Nanobody contacts around a loop arginine of a bacterial DUF2249 protein

An arginine stood out in a loop of the target, a bacterial DUF2249 domain-containing protein, at a site that also took in several strands and the start of the chain.

Target sequence: MQLIPENAQKVDVEGATVDFYKFEKDGITYYAFDTSRCGPPEPMVNAMAGLKLITAPNVKLIMINHKMPMGLLNKIEENYDIEKEELPDGRVKLVFSYRPGKSEEANLNDSSCHG

Starting nanobody (VHH): QVQLVESGGGVVQPGRSLRLSCAASGFTIGDYTMGWYRQAPGKQRELVARIFSGSGYINYADSVKGRFTISRDNSKNTMYLQMNSLKPEDTAVYYCAAFLGTIIKPIEEHWGQGTQVTVSS

Folding the sequences together gives this model.
């Protein structure tokens, strides 16, 4: 199973501790990262960094993790449209999409400007 | 070159125990997410238990929680499934599987040949 296109390019994302990848598909810009080999707080840190990029309907974030990130979801589930999927190897895949009127209200951490 | 070999299957009475082993060669099991799956006649293959690489997080199917325990011994490159309080509905071919995936590469998966477990009165 191919999770993202082979031509996805590694990109630097402010505040991230794992590699992020960027690709385009059907007019949508995707950012993708995998924290499935990480423990706390890295899934939260990287998800928050990635969500700062989701500022319009044509930008989406893909998160791969070893379990459903309930701490993250409790904080921001009202602010984004989130598709959830279990992968064949048991990892979870979440796709975050911009939600007009709600994503602007997300508290993605104004104290983390030291990044 | 990658190989998974199950052992420890057999015929047992309800309420008894078995321990399955999965010996791996050609890779280091600590780097892979390892799992036990089972397939009963006429049914789809289902997850029994899984240990994720890195984190060591463990999943169990609801039907086996409290009865089965997955573990691994990295020094022997071997995964185990301790099956206690066996029931007739546990009758199946049990497979070990190994998964390795990154976000950029396709998920690599390897399967053993399976070992039969039969629980009959």
């Amino acid at each position: 199973m191919q999770l993202i296109p082979e031509n996805a390019q590694k990109v630097d994302v402010e505040g991230a501790t794992v590699d992020f990848y960027k690709f385009e598909k059907d007019g949508i810009t995707y950012y993708a990262f995998d924290t499935s080999r990480c423990g706390p707080p890295e899934p939260m840190v990287n998800a928050m960094a990635g969500l700062k990029l989701i500022t319009a309907p044509n930008v989406k974030l893909i998160m791969i993790n070893h379990k459903m990130p309930m701490g993250l979801l409790n904080k921001i589930e009202e602010n984004y449209d989130i598709e959830k999927e279990e992968l064949p190897d048991g990892r979870v895949k979440l796709v975050f999409s911009y939600r007009p009127g709600k994503s602007e209200e997300a508290n993605l951490n104004d104290s983390s400007c030291h990044g | 070159q990658v190989q998974l070999v199950e052992s420890g299957g057999g015929v047992v009475q309800p309420g008894r125990s078995l321990r399955l082993s999965c010996a791996a060669s050609g890779f280091t099991i600590g780097d892979y997410t390892m799992g036990w799956y089972r397939q009963a006649p006429g049914k789809q293959r289902e997850l029994v238990a899984r240990i994720f690489s890195g984190s060591g997080y463990i999943n169990y199917a609801d039907s086996v929680k409290g009865r089965f325990t997955i573990s691994r011994d990295n020094s022997k490159n071997t995964m185990y499934l301790q099956m206690n309080s066996l029931k007739p509905e546990d009758t199946a071919v049990y497979y070990c599987a190994a998964f390795l995936g990154t976000i950029i590469k396709p998920i690599e998966e390897h399967w053993g040949q399976g070992t039969q477990v039969t629980v009959s009165s």

All structures and outcomes described here were predicted by computation, and none was measured. Residues are numbered sequentially along each chain, without an antibody numbering scheme.

That arginine, target R37, was hydrogen-bonded to binder D31 in CDR1 and S53 in CDR2. Binder I103 and I104 in CDR3 covered a largely hydrophobic patch around target I4 and Y21. The starting nanobody served as the current lead until a design improved on it.

The first design combined F52Y and Y57S in CDR2 and gave a predicted loss. Both original rings had rested on target H66, with F52 also against G90 and R91, and Y57 against K67. Adding a hydroxyl to one ring and removing the other may have disturbed this packing, but no reliable complex emerged to show it.

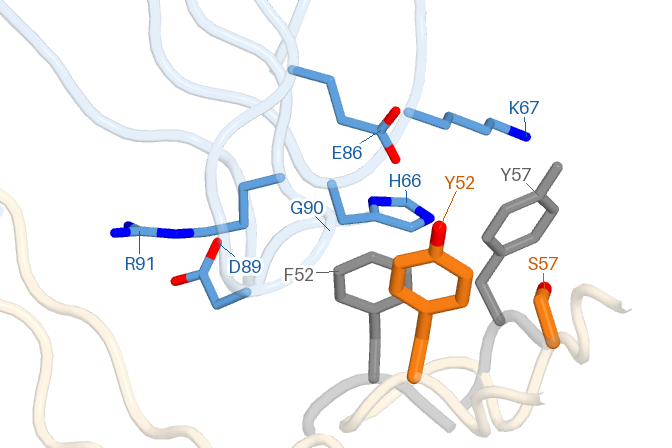
F52Y and Y57S near target H66, K67, G90 and R91, with old side chains gray, new ones orange and target residues blue. In every panel, a dashed line is a polar contact in that particular model; the text counts only contacts that most of the models share.

For F52L with I104F, the predicted effect was negative. Binder I104 had lain against target I4 and Y21, with a backbone hydrogen bond to Q2. The variant's placement was uncertain, so either crowding at 104 or the missing ring at 52 could have been responsible.

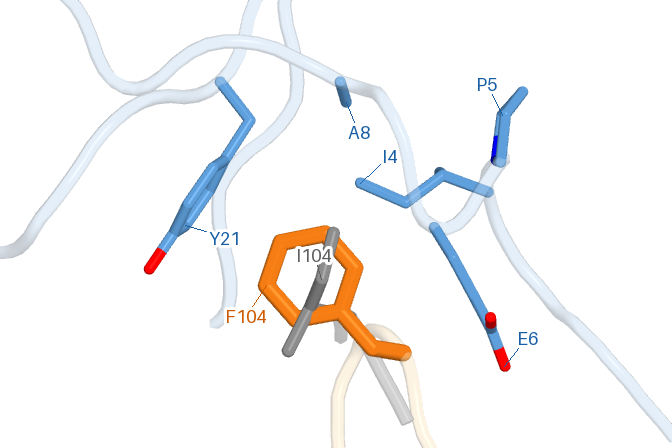
I104F beside target I4, P5 and Y21.

G54K with F99M brought a predicted loss. Binder G54 had grazed target R37, and F99 had leaned on target D89. Lysine might be repelled by the arginine, and methionine lacks a flat ring face, though the model was too uncertain to test either idea.

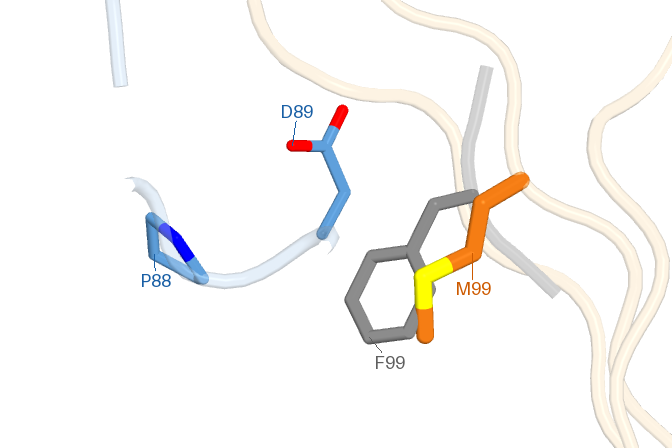
F99M next to target P88 and D89.

S55Q alone produced a large predicted loss. The CDR2 serine had only brushed target S36 and H66, and the glutamine variant found no convincing position. Such faint contacts did not explain the result.

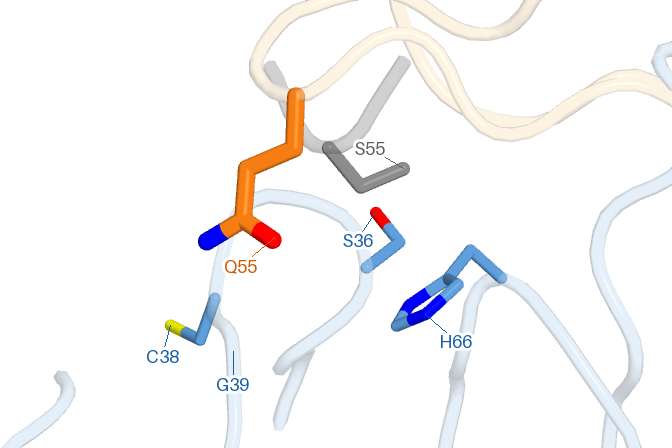
S55Q laid onto the earlier pose, near target S36, C38, G39 and H66.

The predicted effect of S55G with T102D was strongly negative. Binder T102 had sat at the margin of target L3, D34 and R91. No dependable complex resulted; an acid near D34 and a more flexible CDR2 were both possible causes.

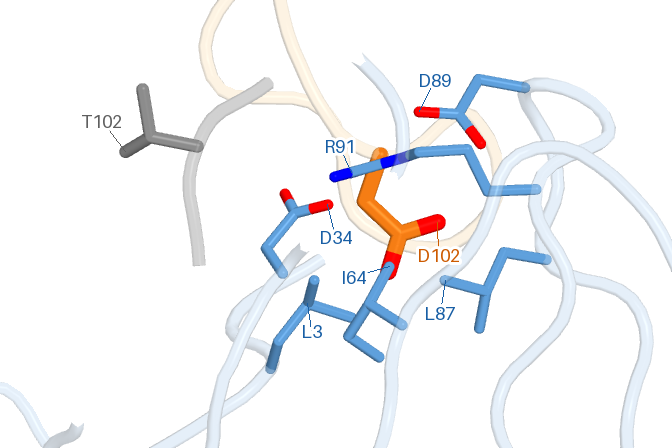
T102D superimposed on the earlier pose, among target L3, D34 and R91.

D31E and G101Q together led to a large predicted loss. Binder D31 had made a backbone hydrogen bond to target R37, while G101 lightly touched target D34 and R91. The new contacts were unresolved, but CDR3 may have needed glycine's small size or backbone freedom.

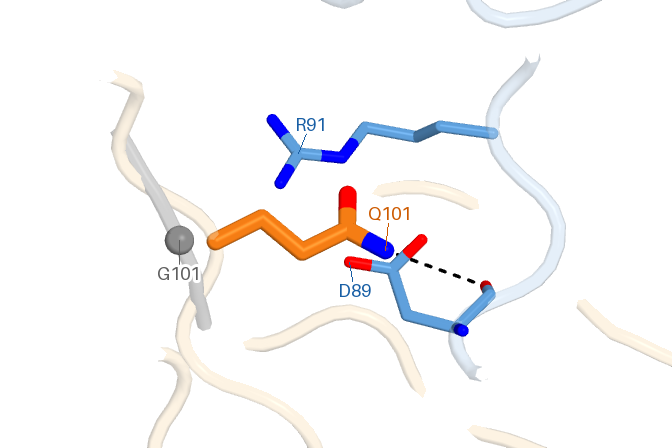
G101Q near target D89 and R91.

With F99N alone, the predicted effect was strongly negative. A small polar amide replaced the ring that had lain on target D89, and the nanobody could no longer be placed reliably. This suggested that the ring mattered, either as a packing surface or as support for CDR3.

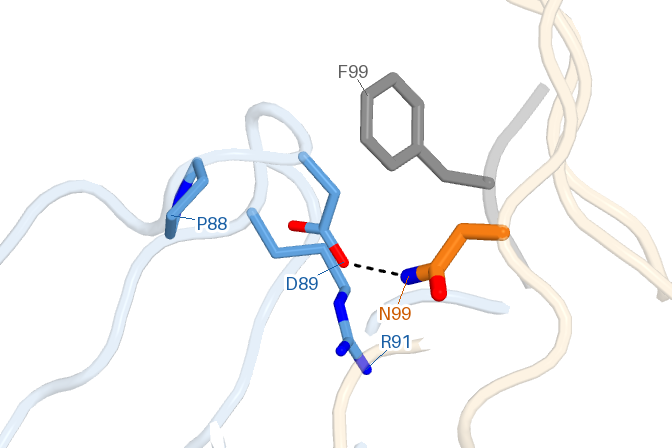
F99N beside target P88, D89 and R91.

Pairing G54Y with T102L gave a predicted loss. Both original residues had made only glancing contact, G54 with target R37 and T102 with target L3, D34 and R91. There may have been too little room for larger side chains, although their positions remained uncertain.

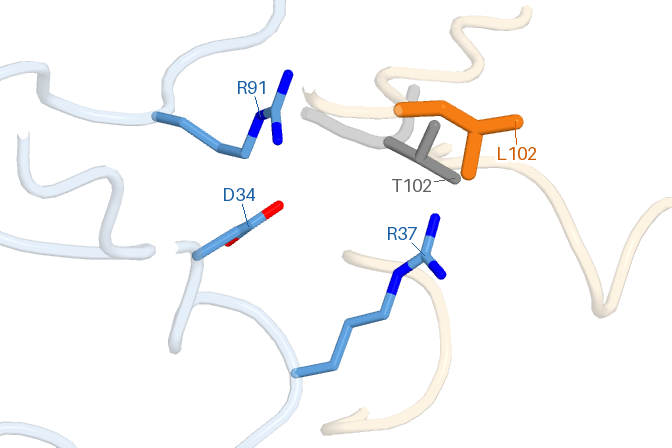
T102L among target D34, R37 and R91.

T33N with I107T resulted in a large predicted loss. Binder T33 had scarcely reached target D89, whereas I107 had packed against target M1 and D89 and paired with the backbone of M1. Threonine offers less hydrophobic surface, a plausible cost, but there was no trustworthy complex and the edits were not separated.

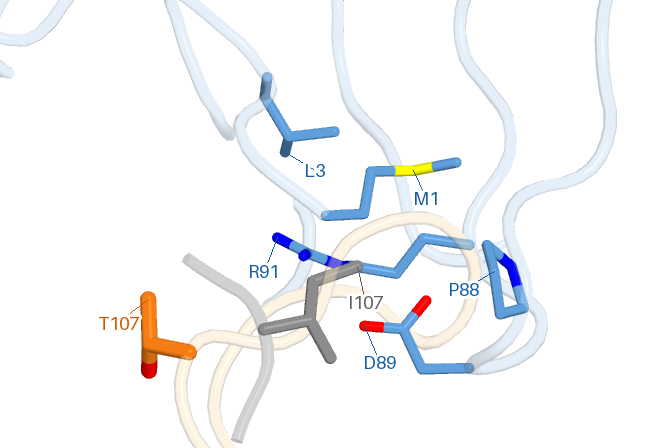
I107T laid onto the earlier pose, near target M1, L3 and D89.

The predicted effect of F52I with I104F was negative. The packing of binder F52 on target H66 and of I104 on target Y21 gave way to an uncertain arrangement. Neither aliphatic replacement at 52 had helped, though the accompanying I104F could have explained both results.

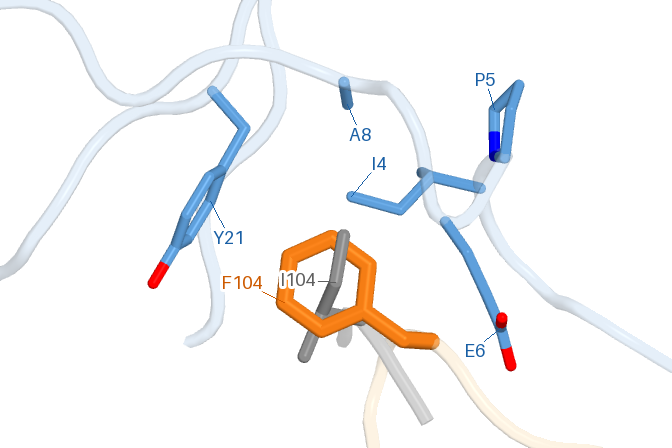
I104F with target I4, E6, A8 and Y21.

S53A with I103L yielded a predicted gain. Alanine gave up the serine's hydrogen bond to target R37 and only skimmed S36 and R37. Leucine still packed on target I4, Y21, A32 and F33, but no longer on D34 or I64. These reduced contacts did not explain the gain, and neither edit could be credited alone. Both were carried forward in the current lead.

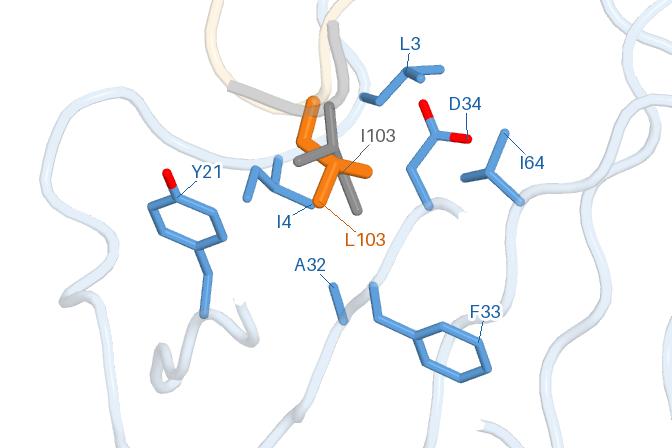
I103L against target I4, Y21, A32 and F33.

On this background, the predicted effect of L100I was neutral. Binder L100 had barely met target R37, and isoleucine made no lasting contact, while binder R50 gained packing on target G90. Position 100 appeared peripheral, and the edit was not kept.

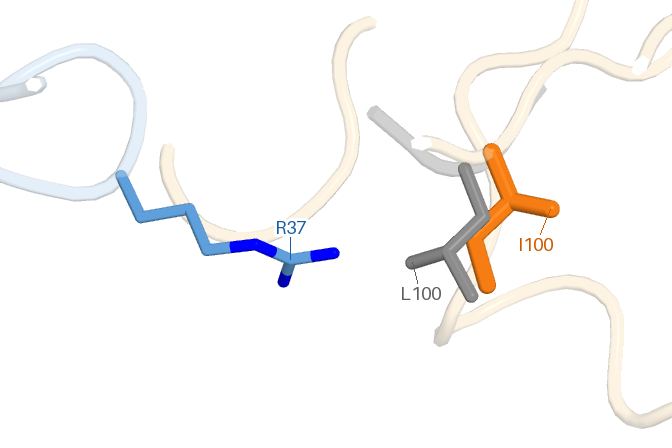
L100I near target R37.

G54S with I107S caused a large predicted loss. In the current lead, I107 paired with the backbone of target M1 and rested on D89; the variant had no well-defined placement. A small polar residue at 107 had again accompanied a large loss, but so far every replacement of G54, beside target R37, had also accompanied a loss.

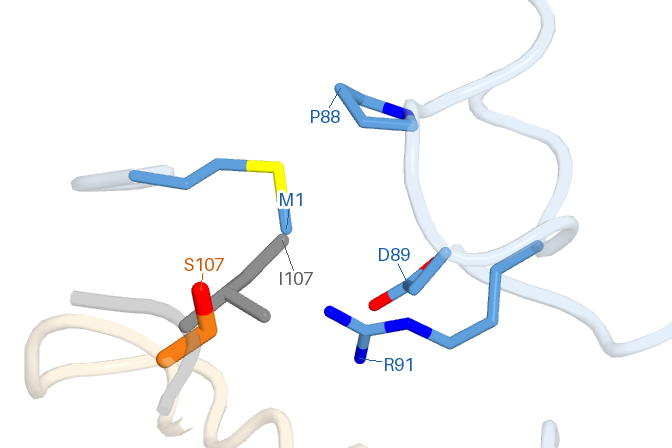
I107S beside target M1, P88 and D89.

For F52L with the reversion A53S, the predicted effect was negative. Leucine kept the contacts with target H66 and G90 but lost R91, and the restored serine did not recover its hydrogen bond to target R37. Binder Y57 also left H66, although binder T102 gained a backbone hydrogen bond to R91. Thinner aromatic packing was a plausible cause.

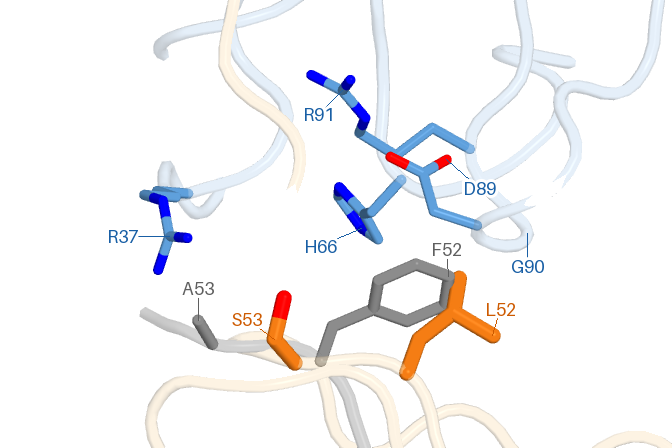
F52L and A53S near target R37, H66, G90 and R91.

S55Q, now made alongside A53 and L103, gave a predicted gain. Serine had packed on target H66, whereas glutamine hydrogen-bonded to the backbone of target R37 and lay against C38 and G39. Its longer reach and terminal amide probably suited this loop, outweighing the lost contact of binder Y57 with target K67. Since the same edit had been strongly negative in the starting nanobody, its value evidently depended on S53A, I103L or both. This design became the current lead.

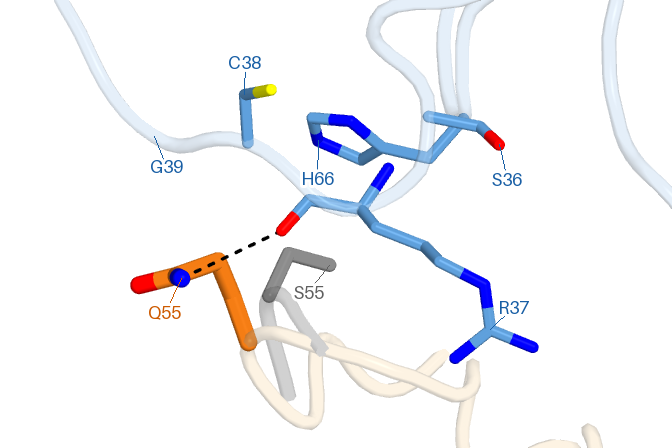
S55Q beside target R37, C38, G39 and H66.

The predicted effect of T102P with P106T was positive. Proline made no steady contact where threonine had grazed target L3 and R91, and T106 retained the packing on target Q2. The larger changes lay between them: binder L103 left target I4, Y21 and A32 and met R37, while binder I104 spread onto target A32 and F33. Because proline restricts the backbone, relocating it may have reshaped CDR3. Both edits were kept, their separate contributions unknown.

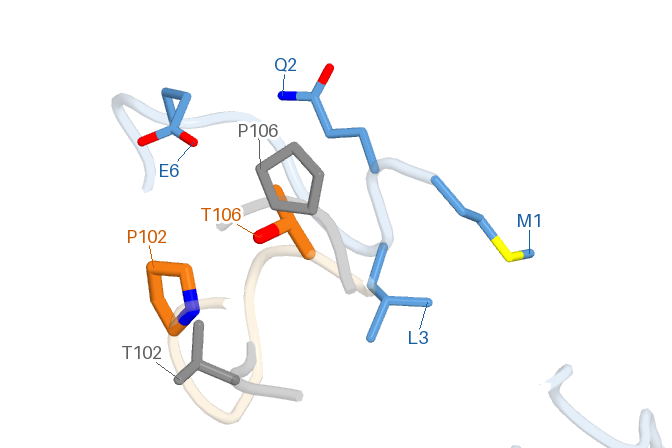
P106T and T102P with target M1, Q2, L3 and E6.

The best design overall carried S53A, S55Q, T102P, I103L and P106T, with a confidently modelled interface and a large predicted gain over the start.

Final nanobody: QVQLVESGGGVVQPGRSLRLSCAASGFTIGDYTMGWYRQAPGKQRELVARIFAGQGYINYADSVKGRFTISRDNSKNTMYLQMNSLKPEDTAVYYCAAFLGPLIKTIEEHWGQGTQVTVSS

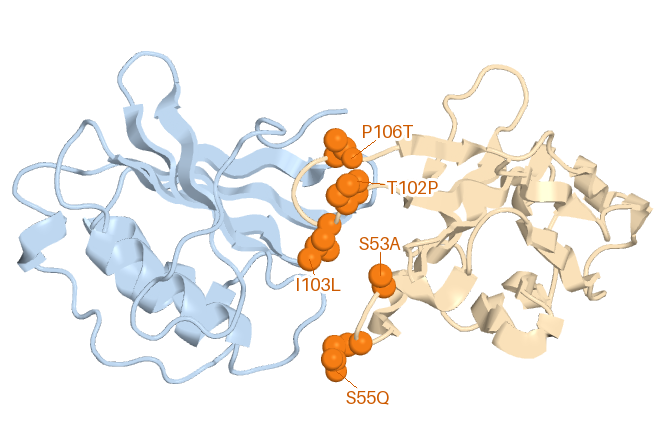
The whole final complex, with the target pale blue, the binder pale orange and side chains that differ from the start as orange spheres.

Taken together, the predictions favored a CDR3 that presented aliphatic side chains: I104 on the target patch of I4, Y21, A32 and F33, L103 against target D34 and R37, and I107 on target M1, L3 and L87. Backbone pairing of binder K105 and I107 with the target's first residues accompanied this packing. They also favored aromatic rings at binder 52 and 57 around target H66, and at 99 against target P88 and D89. Polar contacts came from binder R50 to the backbone of target D89, and from binder D31 and Q55 to target R37, although glutamine helped only in a suitable background.

The clearest edit to avoid was exchanging the ring at binder 99 for a small polar group. Small polar residues at 107, phenylalanine at 104, and replacements of F52 or G54 were also disfavored in the binder, with the caution that each was tested only alongside another edit.